# Designing a minibinder for an HTH arsR-type protein

The target is an HTH arsR-type domain-containing protein from Microbacterium.

Target sequence: MIGANPIRASIVRLLAQSSEPKTTGDIERELGGVTYQTVFRHIRELEAEGIVTSNARENRGGQRVLYTVDRDALRRELDEYSRYLLGESHEGDDAI

Starting binder sequence: SRDERLINKALRAVFDEEGPYEDAFQDIKKSGSVALAKRLYAILKDYGANKKILADLRKVIAEIKAAN

A model of the two together, with the target as the first chain:
């Protein structure tokens, strides 16, 4: 989950606080103390999870990929996780 | 480390368009390290670099091998 890794949380926070989309390199420079490859790995995972979206792309050779956070997806994920931790799931995950 | 700097320069050039990737690949070639170039290739492939960029790096790998 987002909160389980401080680097992932920092990426999401940085993107959510920004009025402009950012490249992986922008995030690397602004966070500091993390490698480009680490940022890239986490942001691709966040993208696959739907928390982050990108302008990727339509047949460009070499791509300047820009990322933003999907605030609604983020809120849904956090609410879901909060309900799970507090035992407030209505679906009854313990049902047969 | 120097290897990490070379890798990251190439990644920024390829995915963020921070300078021409050919310059980053020239730095890889100057290193003389087949292992470093192959490591970069695996990362670029995993990260979804387009076929032209992968082909250009394969040429760099071949050039390093031919020089040694």
């Amino acid at each position: 989950m987002i909160g389980a890794n401080p680097i992932r949380a920092s990426i999401v926070r940085l993107l959510a606080q920004s009025s402009e989309p950012k490249t992986t390199g922008d995030i690397e420079r602004e966070l500091g103390g993390v490698t480009y490859q680490t940022v890239f790995r986490h942001i691709r995972e966040l993208e696959a999870e739907g928390i982050v979206t990108s302008n990727a792309r339509e047949n460009r050779g070499g791509q300047r990929v820009l990322y933003t956070v999907d605030r609604d997806a983020l809120r849904r994920e956090l609410d879901e996780y909060s309900r799970y931790l507090l035992g407030e799931s209505h679906e009854g995950d313990d049902a047969i | 480390s120097r290897d990490e700097r070379l890798i990251n320069k190439a990644l920024r050039a390829v995915f963020d368009e921070e300078g021409p990737y050919e310059d980053a690949f020239q730095d890889i070639k100057k290193s003389g390290s087949v292992a470093l170039a192959k490591r970069l290739y695996a990362i670029l492939k995993d990260y979804g670099a387009n076929k032209k960029i992968l082909a250009d790096l394969r040429k760099v790998i071949a050039e390093i091998k031919a020089a040694n």

All structures and binding outcomes here are computed predictions, not laboratory measurements.

## 1. Asp16Val

Problem: Binder Asp16, in helix 1, packs against target Thr23 and Tyr36 and hydrogen-bonds to Tyr36 and the Gly25 backbone. What does Asp16Val do to the starting design, our baseline?

Solution: The candidate ranks far worse, with no reliable binding pose. Valine's side chain cannot form hydrogen bonds, so it probably removes a polar anchor.

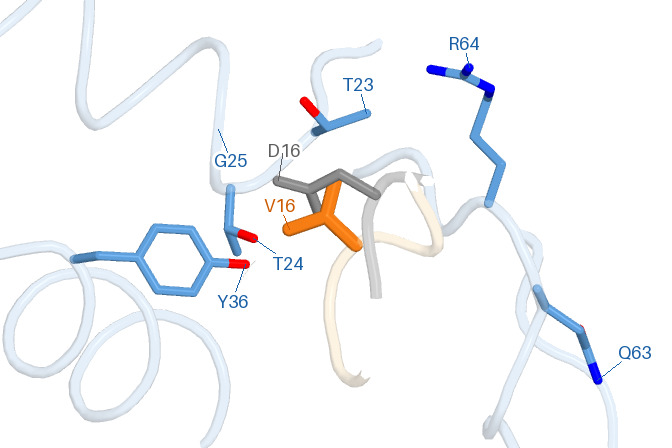
Asp16Val near target Thr23, Gly25 and Tyr36, with the old side chain gray, the new one orange and target residues blue. In every panel, a dashed line is a polar contact in that particular model; the text goes by what most predictions agree on, which may be fewer bonds.

## 2. Asp16Thr + Tyr47Phe

Problem: Asp16Thr puts a hydroxyl beside target Gly25 and Tyr36, while Tyr47Phe removes one from a helix 3 ring that rests on target Phe40. How does the pair fare?

Solution: The modelled interface deteriorates sharply, and the binder's placement is uncertain. Threonine may be a poor substitute for a charged hydrogen-bond acceptor, though either mutation could be responsible.

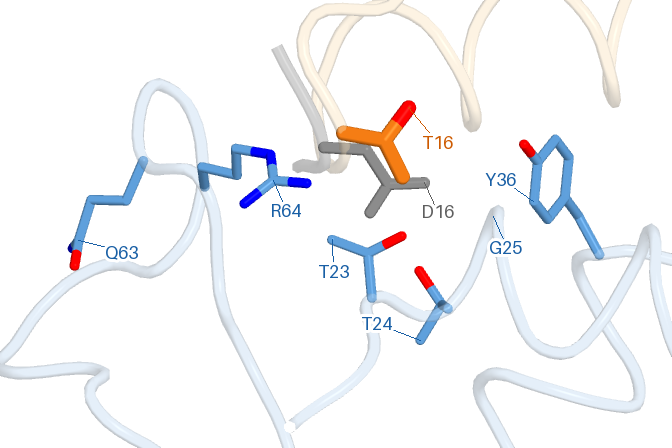
Asp16Thr beside target Thr23, Gly25 and Tyr36.

## 3. Arg12Lys + Glu17Val + Ile43Val

Problem: Binder Arg12, in helix 1, salt-bridges to target Glu28 and packs on Tyr36. Loop residue Glu17 lies against target Gln63 and Arg64, and Ile43 in helix 3 grazes target Gln37. What follows from Arg12Lys + Glu17Val + Ile43Val?

Solution: This candidate ranks far worse and has no dependable pose. Lysine keeps the charge but lacks arginine's flat head, and both valines shorten side chains; their effects cannot be separated.

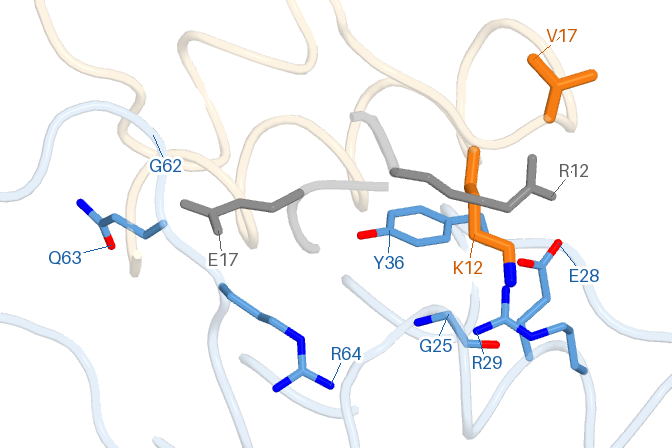
Glu17Val and Arg12Lys, overlaid on the earlier pose, near target Glu28, Tyr36, Gln63 and Arg64.

## 4. Asp16Tyr

Problem: Asp16Tyr places an aromatic ring where aspartate bonds to target Gly25 and Tyr36. Does it suit the site?

Solution: It ranks worse, again without a trustworthy pose. Tyrosine can hydrogen-bond, but its hydroxyl probably reaches too far to replace the compact carboxylate.

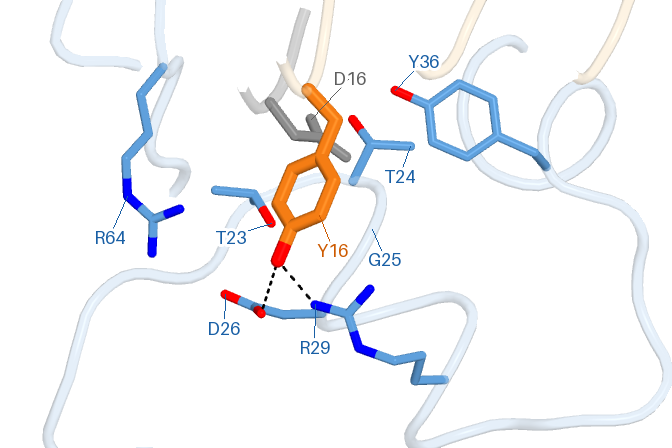
Asp16Tyr among target Thr23, Gly25, Arg29 and Tyr36.

## 5. Asp16Pro + Glu18Ala + Arg39Asp

Problem: Besides Asp16's hydrogen bonds, the binder has a salt bridge from loop residue Glu18 to target Arg29, and a faint contact from Arg39 in helix 3 to target Gln37. What about Asp16Pro + Glu18Ala + Arg39Asp?

Solution: The ranking is far worse, and no convincing pose emerges. Losing both carboxylates is a plausible cause, though proline could also distort the end of helix 1.

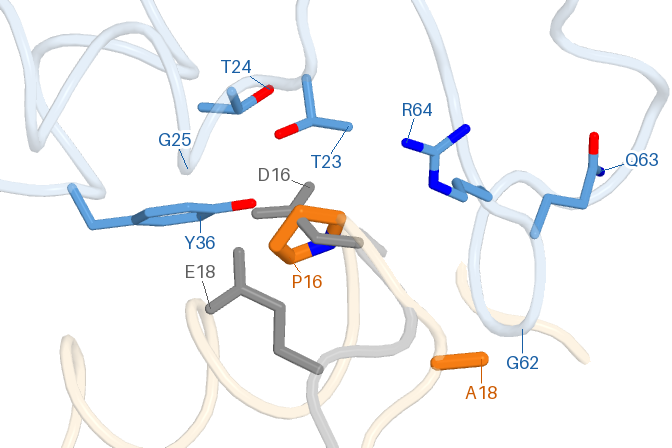
Asp16Pro and Glu18Ala near target Gly25, Tyr36 and Arg64.

## 6. Ala35Arg

Problem: Binder Ala35, in helix 3, has no consistent contact with the target. Does Ala35Arg change anything?

Solution: The modelled interface improves, and this candidate becomes the baseline. Arg35 makes no steady target contact either, so the contacts do not explain the gain.

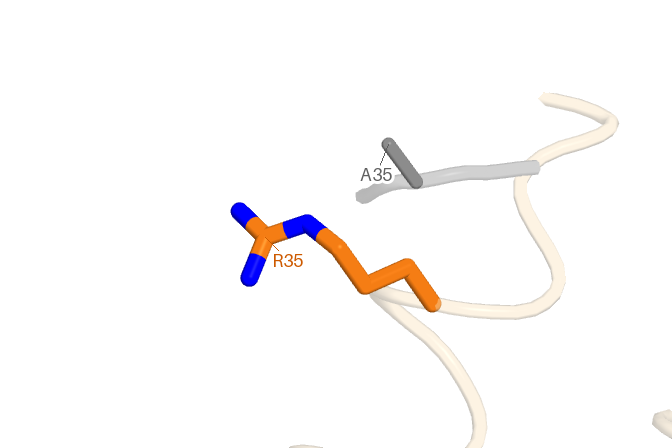
Ala35Arg, with no target residue close enough to draw.

## 7. Glu4Phe

Problem: Early in helix 1, binder Glu4 hydrogen-bonds to target Gln37. How does Glu4Phe compare?

Solution: It ranks worse. Phe4 only brushes Gln37, binder Asn8 loses its hydrogen bond to that residue, and binder Phe15 leaves target Val65. A nonpolar ring is probably a poor partner for the glutamine amide.

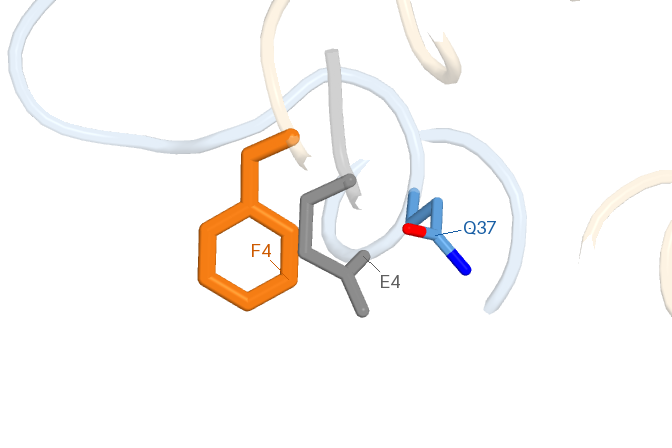
Glu4Phe beside target Gln37.

## 8. Ile7Leu + Glu18Asp + Asn50Gln

Problem: Binder Ile7 in helix 1 grazes target Gln37, Glu18 pairs with target Arg29, and loop residue Asn50 contacts target Asn59, Arg60 and Gly61. What comes of the conservative swaps Ile7Leu + Glu18Asp + Asn50Gln?

Solution: The modelled interface deteriorates. Leu7 stays marginal and Gln50 still holds the target loop, but Asp18 trades the salt bridge for contacts with target Arg64. Binder Glu17 loses its packing, and Leu11 leaves target Gln37. Aspartate may be too short for Arg29, although it is not tested alone.

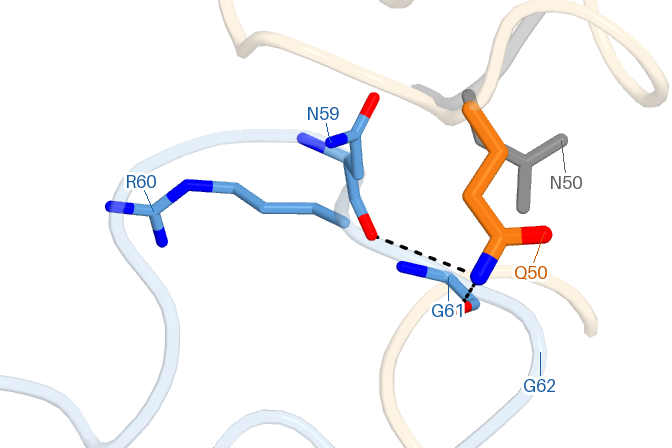
Asn50Gln against target Asn59, Arg60, Gly61 and Gly62.

## 9. Arg12Ile

Problem: Binder Arg12 both pairs with target Glu28 and packs on Tyr36. What happens with the hydrophobic substitution Arg12Ile?

Solution: The candidate ranks worse. Ile12 keeps the Tyr36 packing but cannot form the salt bridge, and binder Glu17 slips off target Gln63 and Arg64 as neighbouring contacts rearrange. Packing alone seems insufficient here.

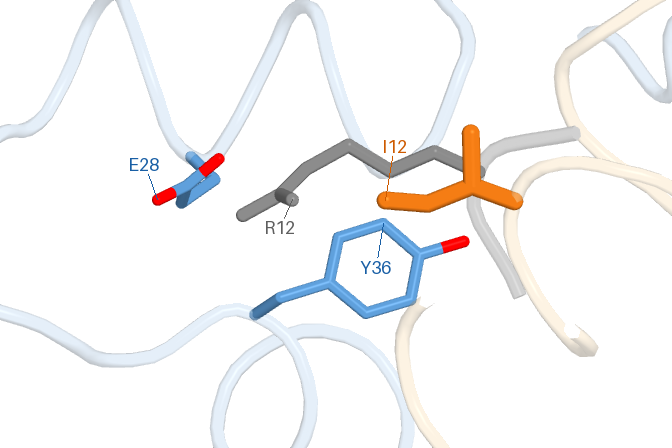
Arg12Ile with target Glu28 and Tyr36.

## 10. Leu11Tyr + Arg12His + Phe15Tyr

Problem: Along helix 1, Leu11 touches target Tyr36 and Gln37, and Arg12 pairs with target Glu28. Phe15 packs on target Phe40, Arg60 and Val65, sharing a backbone hydrogen bond with Val65. How does Leu11Tyr + Arg12His + Phe15Tyr rank?

Solution: Far worse, with the pose unresolved. The tyrosines may crowd a snug hydrophobic patch, and histidine is short and mostly neutral, but no single cause can be assigned.

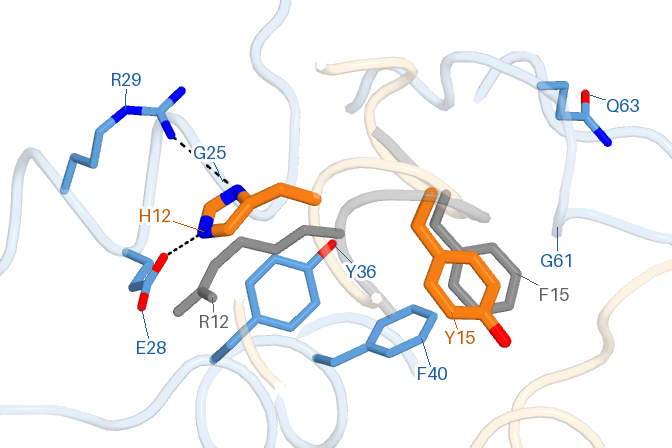
Phe15Tyr and Arg12His near target Glu28, Tyr36 and Phe40.

## 11. Glu18Gln

Problem: Glu18Gln keeps the length of the side chain that salt-bridges to target Arg29 while removing its charge. What is the effect?

Solution: The modelled interface deteriorates. Gln18 only skims target Gly25 and Arg29. Binder Asp16 gains a hydrogen bond to target Thr23, while Asn8 and Asn50 lose ones to target Gln37 and Arg60. The negative charge appears to matter.

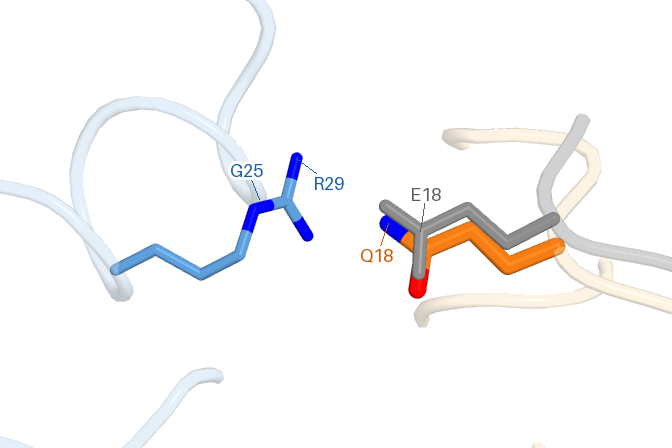
Glu18Gln near target Gly25 and Arg29.

## 12. Gln26Glu + Asp46Glu + Tyr47Arg

Problem: Binder Gln26, in helix 2, has no lasting target contact. In helix 3, Asp46 just reaches target Arg44, and Tyr47 packs on target Phe40 and Arg44. What does Gln26Glu + Asp46Glu + Tyr47Arg do?

Solution: The modelled interface improves greatly, and all three mutations enter the baseline. Glu46 forms a salt bridge with Arg44, probably thanks to its extra length. Arg47 retains the packing, salt-bridges to target Glu47 and hydrogen-bonds to target Tyr67. Its backbone also bonds to target Arg60, despite their like charges.

Binder Gly48 gains a backbone bond to target Asn59, while Glu4 loses its bond to target Gln37. Glu26 stays out of contact. The helix 3 pair is the likeliest source of the gain, though this candidate cannot apportion credit.

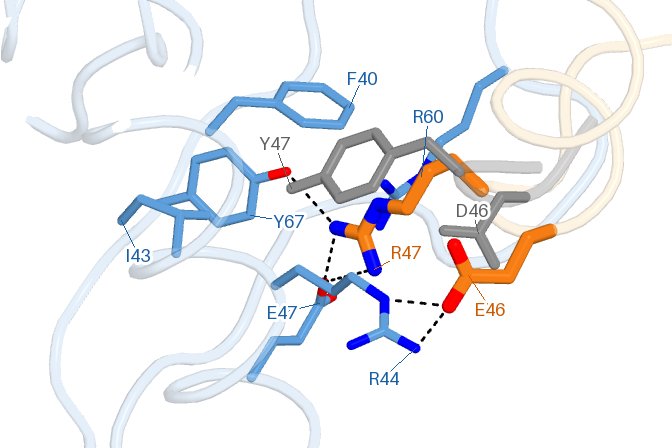
Tyr47Arg and Asp46Glu with target Phe40, Arg44, Glu47, Arg60 and Tyr67.

## 13. Glu4Lys

Problem: Binder Glu4 now makes only glancing contact with target Gln37. How does the charge reversal Glu4Lys fare?

Solution: It ranks far worse, even though Lys4 packs on Gln37. The contacts offer no explanation. One possibility is that an acidic residue helps stabilize the start of helix 1, a role neither lysine nor phenylalanine would fill.

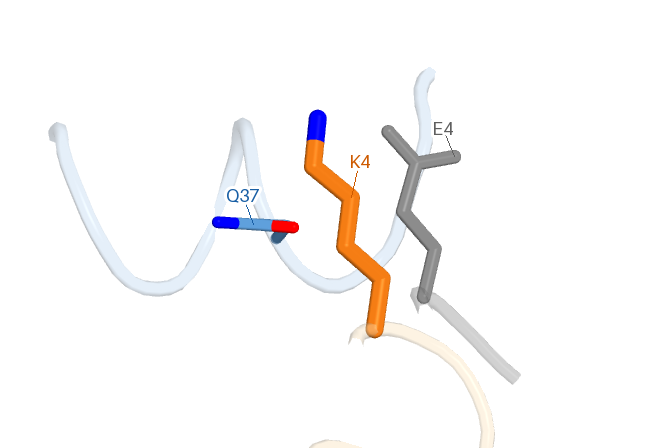
Glu4Lys beside target Gln37.

## 14. Glu18Gln + Asn50Ser

Problem: Binder Glu18 pairs with target Arg29, while Asn50 packs on target Asn59 and hydrogen-bonds to the Arg60 backbone. What results from Glu18Gln + Asn50Ser?

Solution: The modelled interface deteriorates severely, leaving no credible pose. Glu18Gln already hurt an earlier baseline, and the shorter serine may additionally loosen the hold on the target loop.

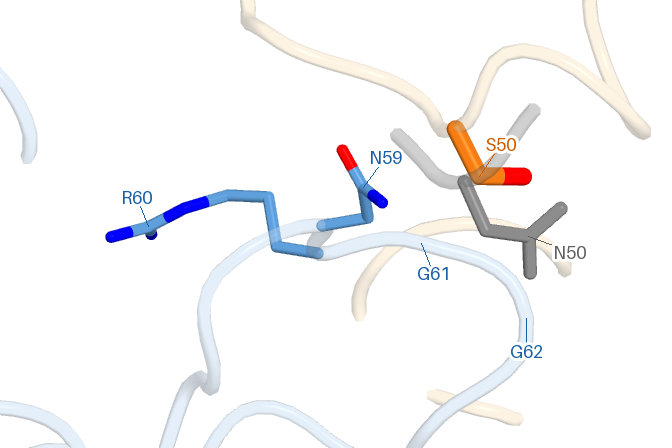
Asn50Ser near target Asn59, Arg60 and Gly61.

## 15. Glu17Ser + Arg39Met + Ala49Leu

Problem: Binder Glu17 rests on target Gln63 and Arg64. Arg39 lightly touches target Gln37, as loop residue Ala49 does target Asn59 and Arg60. Where does Glu17Ser + Arg39Met + Ala49Leu rank?

Solution: It comes out far worse. Ser17 packs on Arg64 and bonds to its backbone but leaves Gln63, Met39 has no steady partner, and Leu49 meets target Gly61. Binder Val14 gains a backbone bond to target Gly62, while Gly48 loses its bond to Asn59. The target loop may sit less favorably, but the cause is unclear.

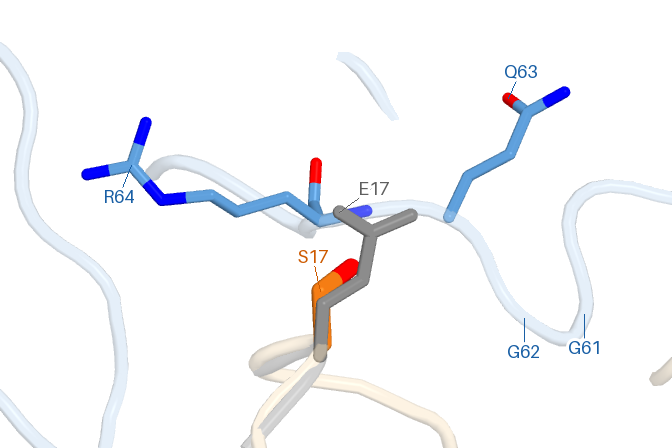
Glu17Ser beside target Gly62, Gln63 and Arg64.

## 16. Asn8Trp + Glu18Asp

Problem: Binder Asn8, in helix 1, packs on target Tyr36 and Gln37 and hydrogen-bonds to the latter; Glu18 pairs with target Arg29. What does Asn8Trp + Glu18Asp bring?

Solution: The candidate ranks far worse. Trp8 reaches target Phe40 but gives up the hydrogen bond, and Asp18 has no stable contact. Binder Leu11 comes off Tyr36, and Phe15 off Phe40 and target Arg60. The bulky indole may displace existing packing, compounding the lost salt bridge.

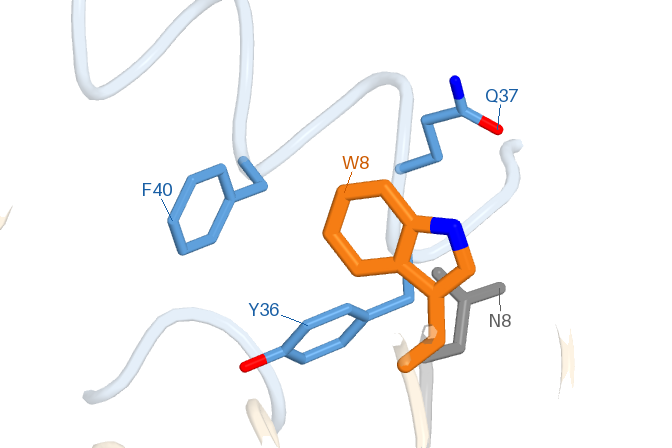
Asn8Trp against target Tyr36, Gln37 and Phe40.

## 17. Glu46Met

Problem: Binder Glu46 salt-bridges to target Arg44. How does Glu46Met, similarly long but uncharged, compare?

Solution: The modelled interface deteriorates substantially. Met46 packs on Arg44 but cannot pair with its charge. This single mutation suggests that the salt bridge is an important part of the interface.

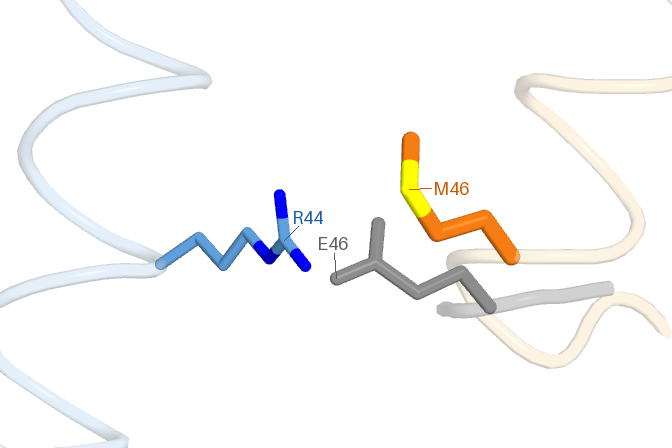
Glu46Met next to target Arg44.

## 18. Glu17Lys + Asn68Gln

Problem: Binder Glu17 packs on target Gln63 and Arg64, while the terminal Asn68 has no regular target contact. What happens with Glu17Lys + Asn68Gln?

Solution: The candidate ranks better and becomes the baseline. Lys17 keeps that packing, adds target Gly62 and hydrogen-bonds to the target Gly61 backbone. Binder Arg47 loses its salt bridge to target Glu47 but gains a bond to the target Phe40 backbone. Gln68 remains out of contact, so lysine's reach to a backbone carbonyl is the likelier, though unisolated, explanation.

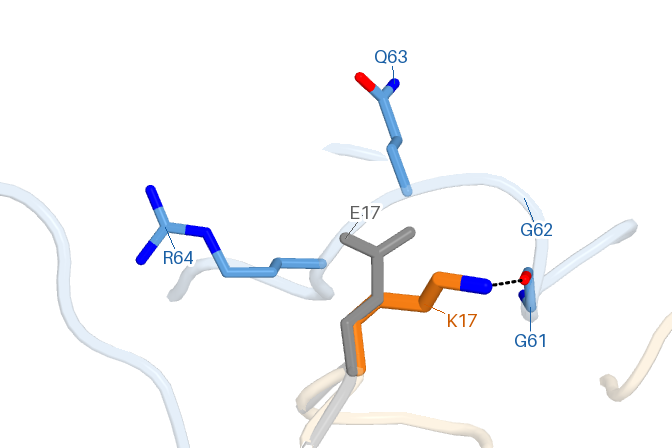
Glu17Lys along target Gly61, Gly62, Gln63 and Arg64.

## The final design

The best design overall carries Glu17Lys + Gln26Glu + Ala35Arg + Asp46Glu + Tyr47Arg + Asn68Gln. It ranks far better than the start, and its interface is predicted with confidence.

Final sequence: SRDERLINKALRAVFDKEGPYEDAFEDIKKSGSVRLAKRLYAILKERGANKKILADLRKVIAEIKAAQ

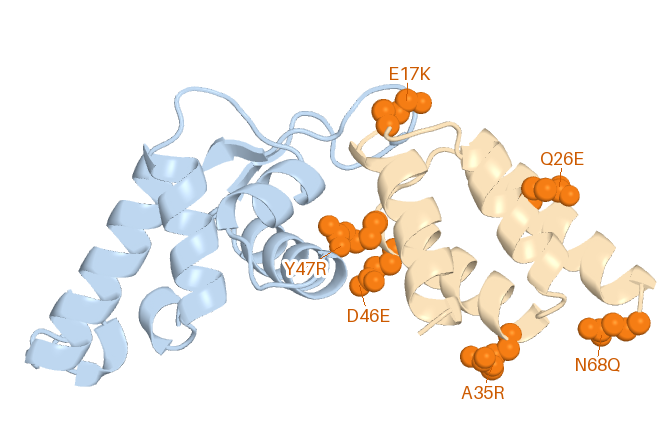
The final complex, with the target pale blue, the binder pale orange and side chains that differ from the start as orange spheres.

## What this target wants

The predictions favor a hydrophobic center ringed by well-matched polar groups. Binder Leu11 and Phe15 cover target Tyr36 and Phe40, with Ile43 also resting on Phe40. Beside them, Asn8 hydrogen-bonds to target Gln37, and the compact Asp16 to target Gly25 and Tyr36. Every candidate that replaces Asp16 loses a reliable pose.

Salt bridges appear to need both charge and reach: arginine at binder position 12 for target Glu28, and glutamate at 18 and 46 for target Arg29 and Arg44. A neutral replacement alone ranks worse at each.

The target's Asn59 to Val65 loop seems to favor backbone hydrogen bonds, supplied by binder Phe15, Lys17, Arg47, Gly48 and Asn50. Long basic side chains at 17 and 47 combine packing with hydrogen bonding, though both arrive alongside other mutations.

The predictions argue against replacing Glu4 with phenylalanine or lysine, shortening Glu18, adding aromatic bulk along the contact face of helix 1, or trading a salt bridge for packing alone.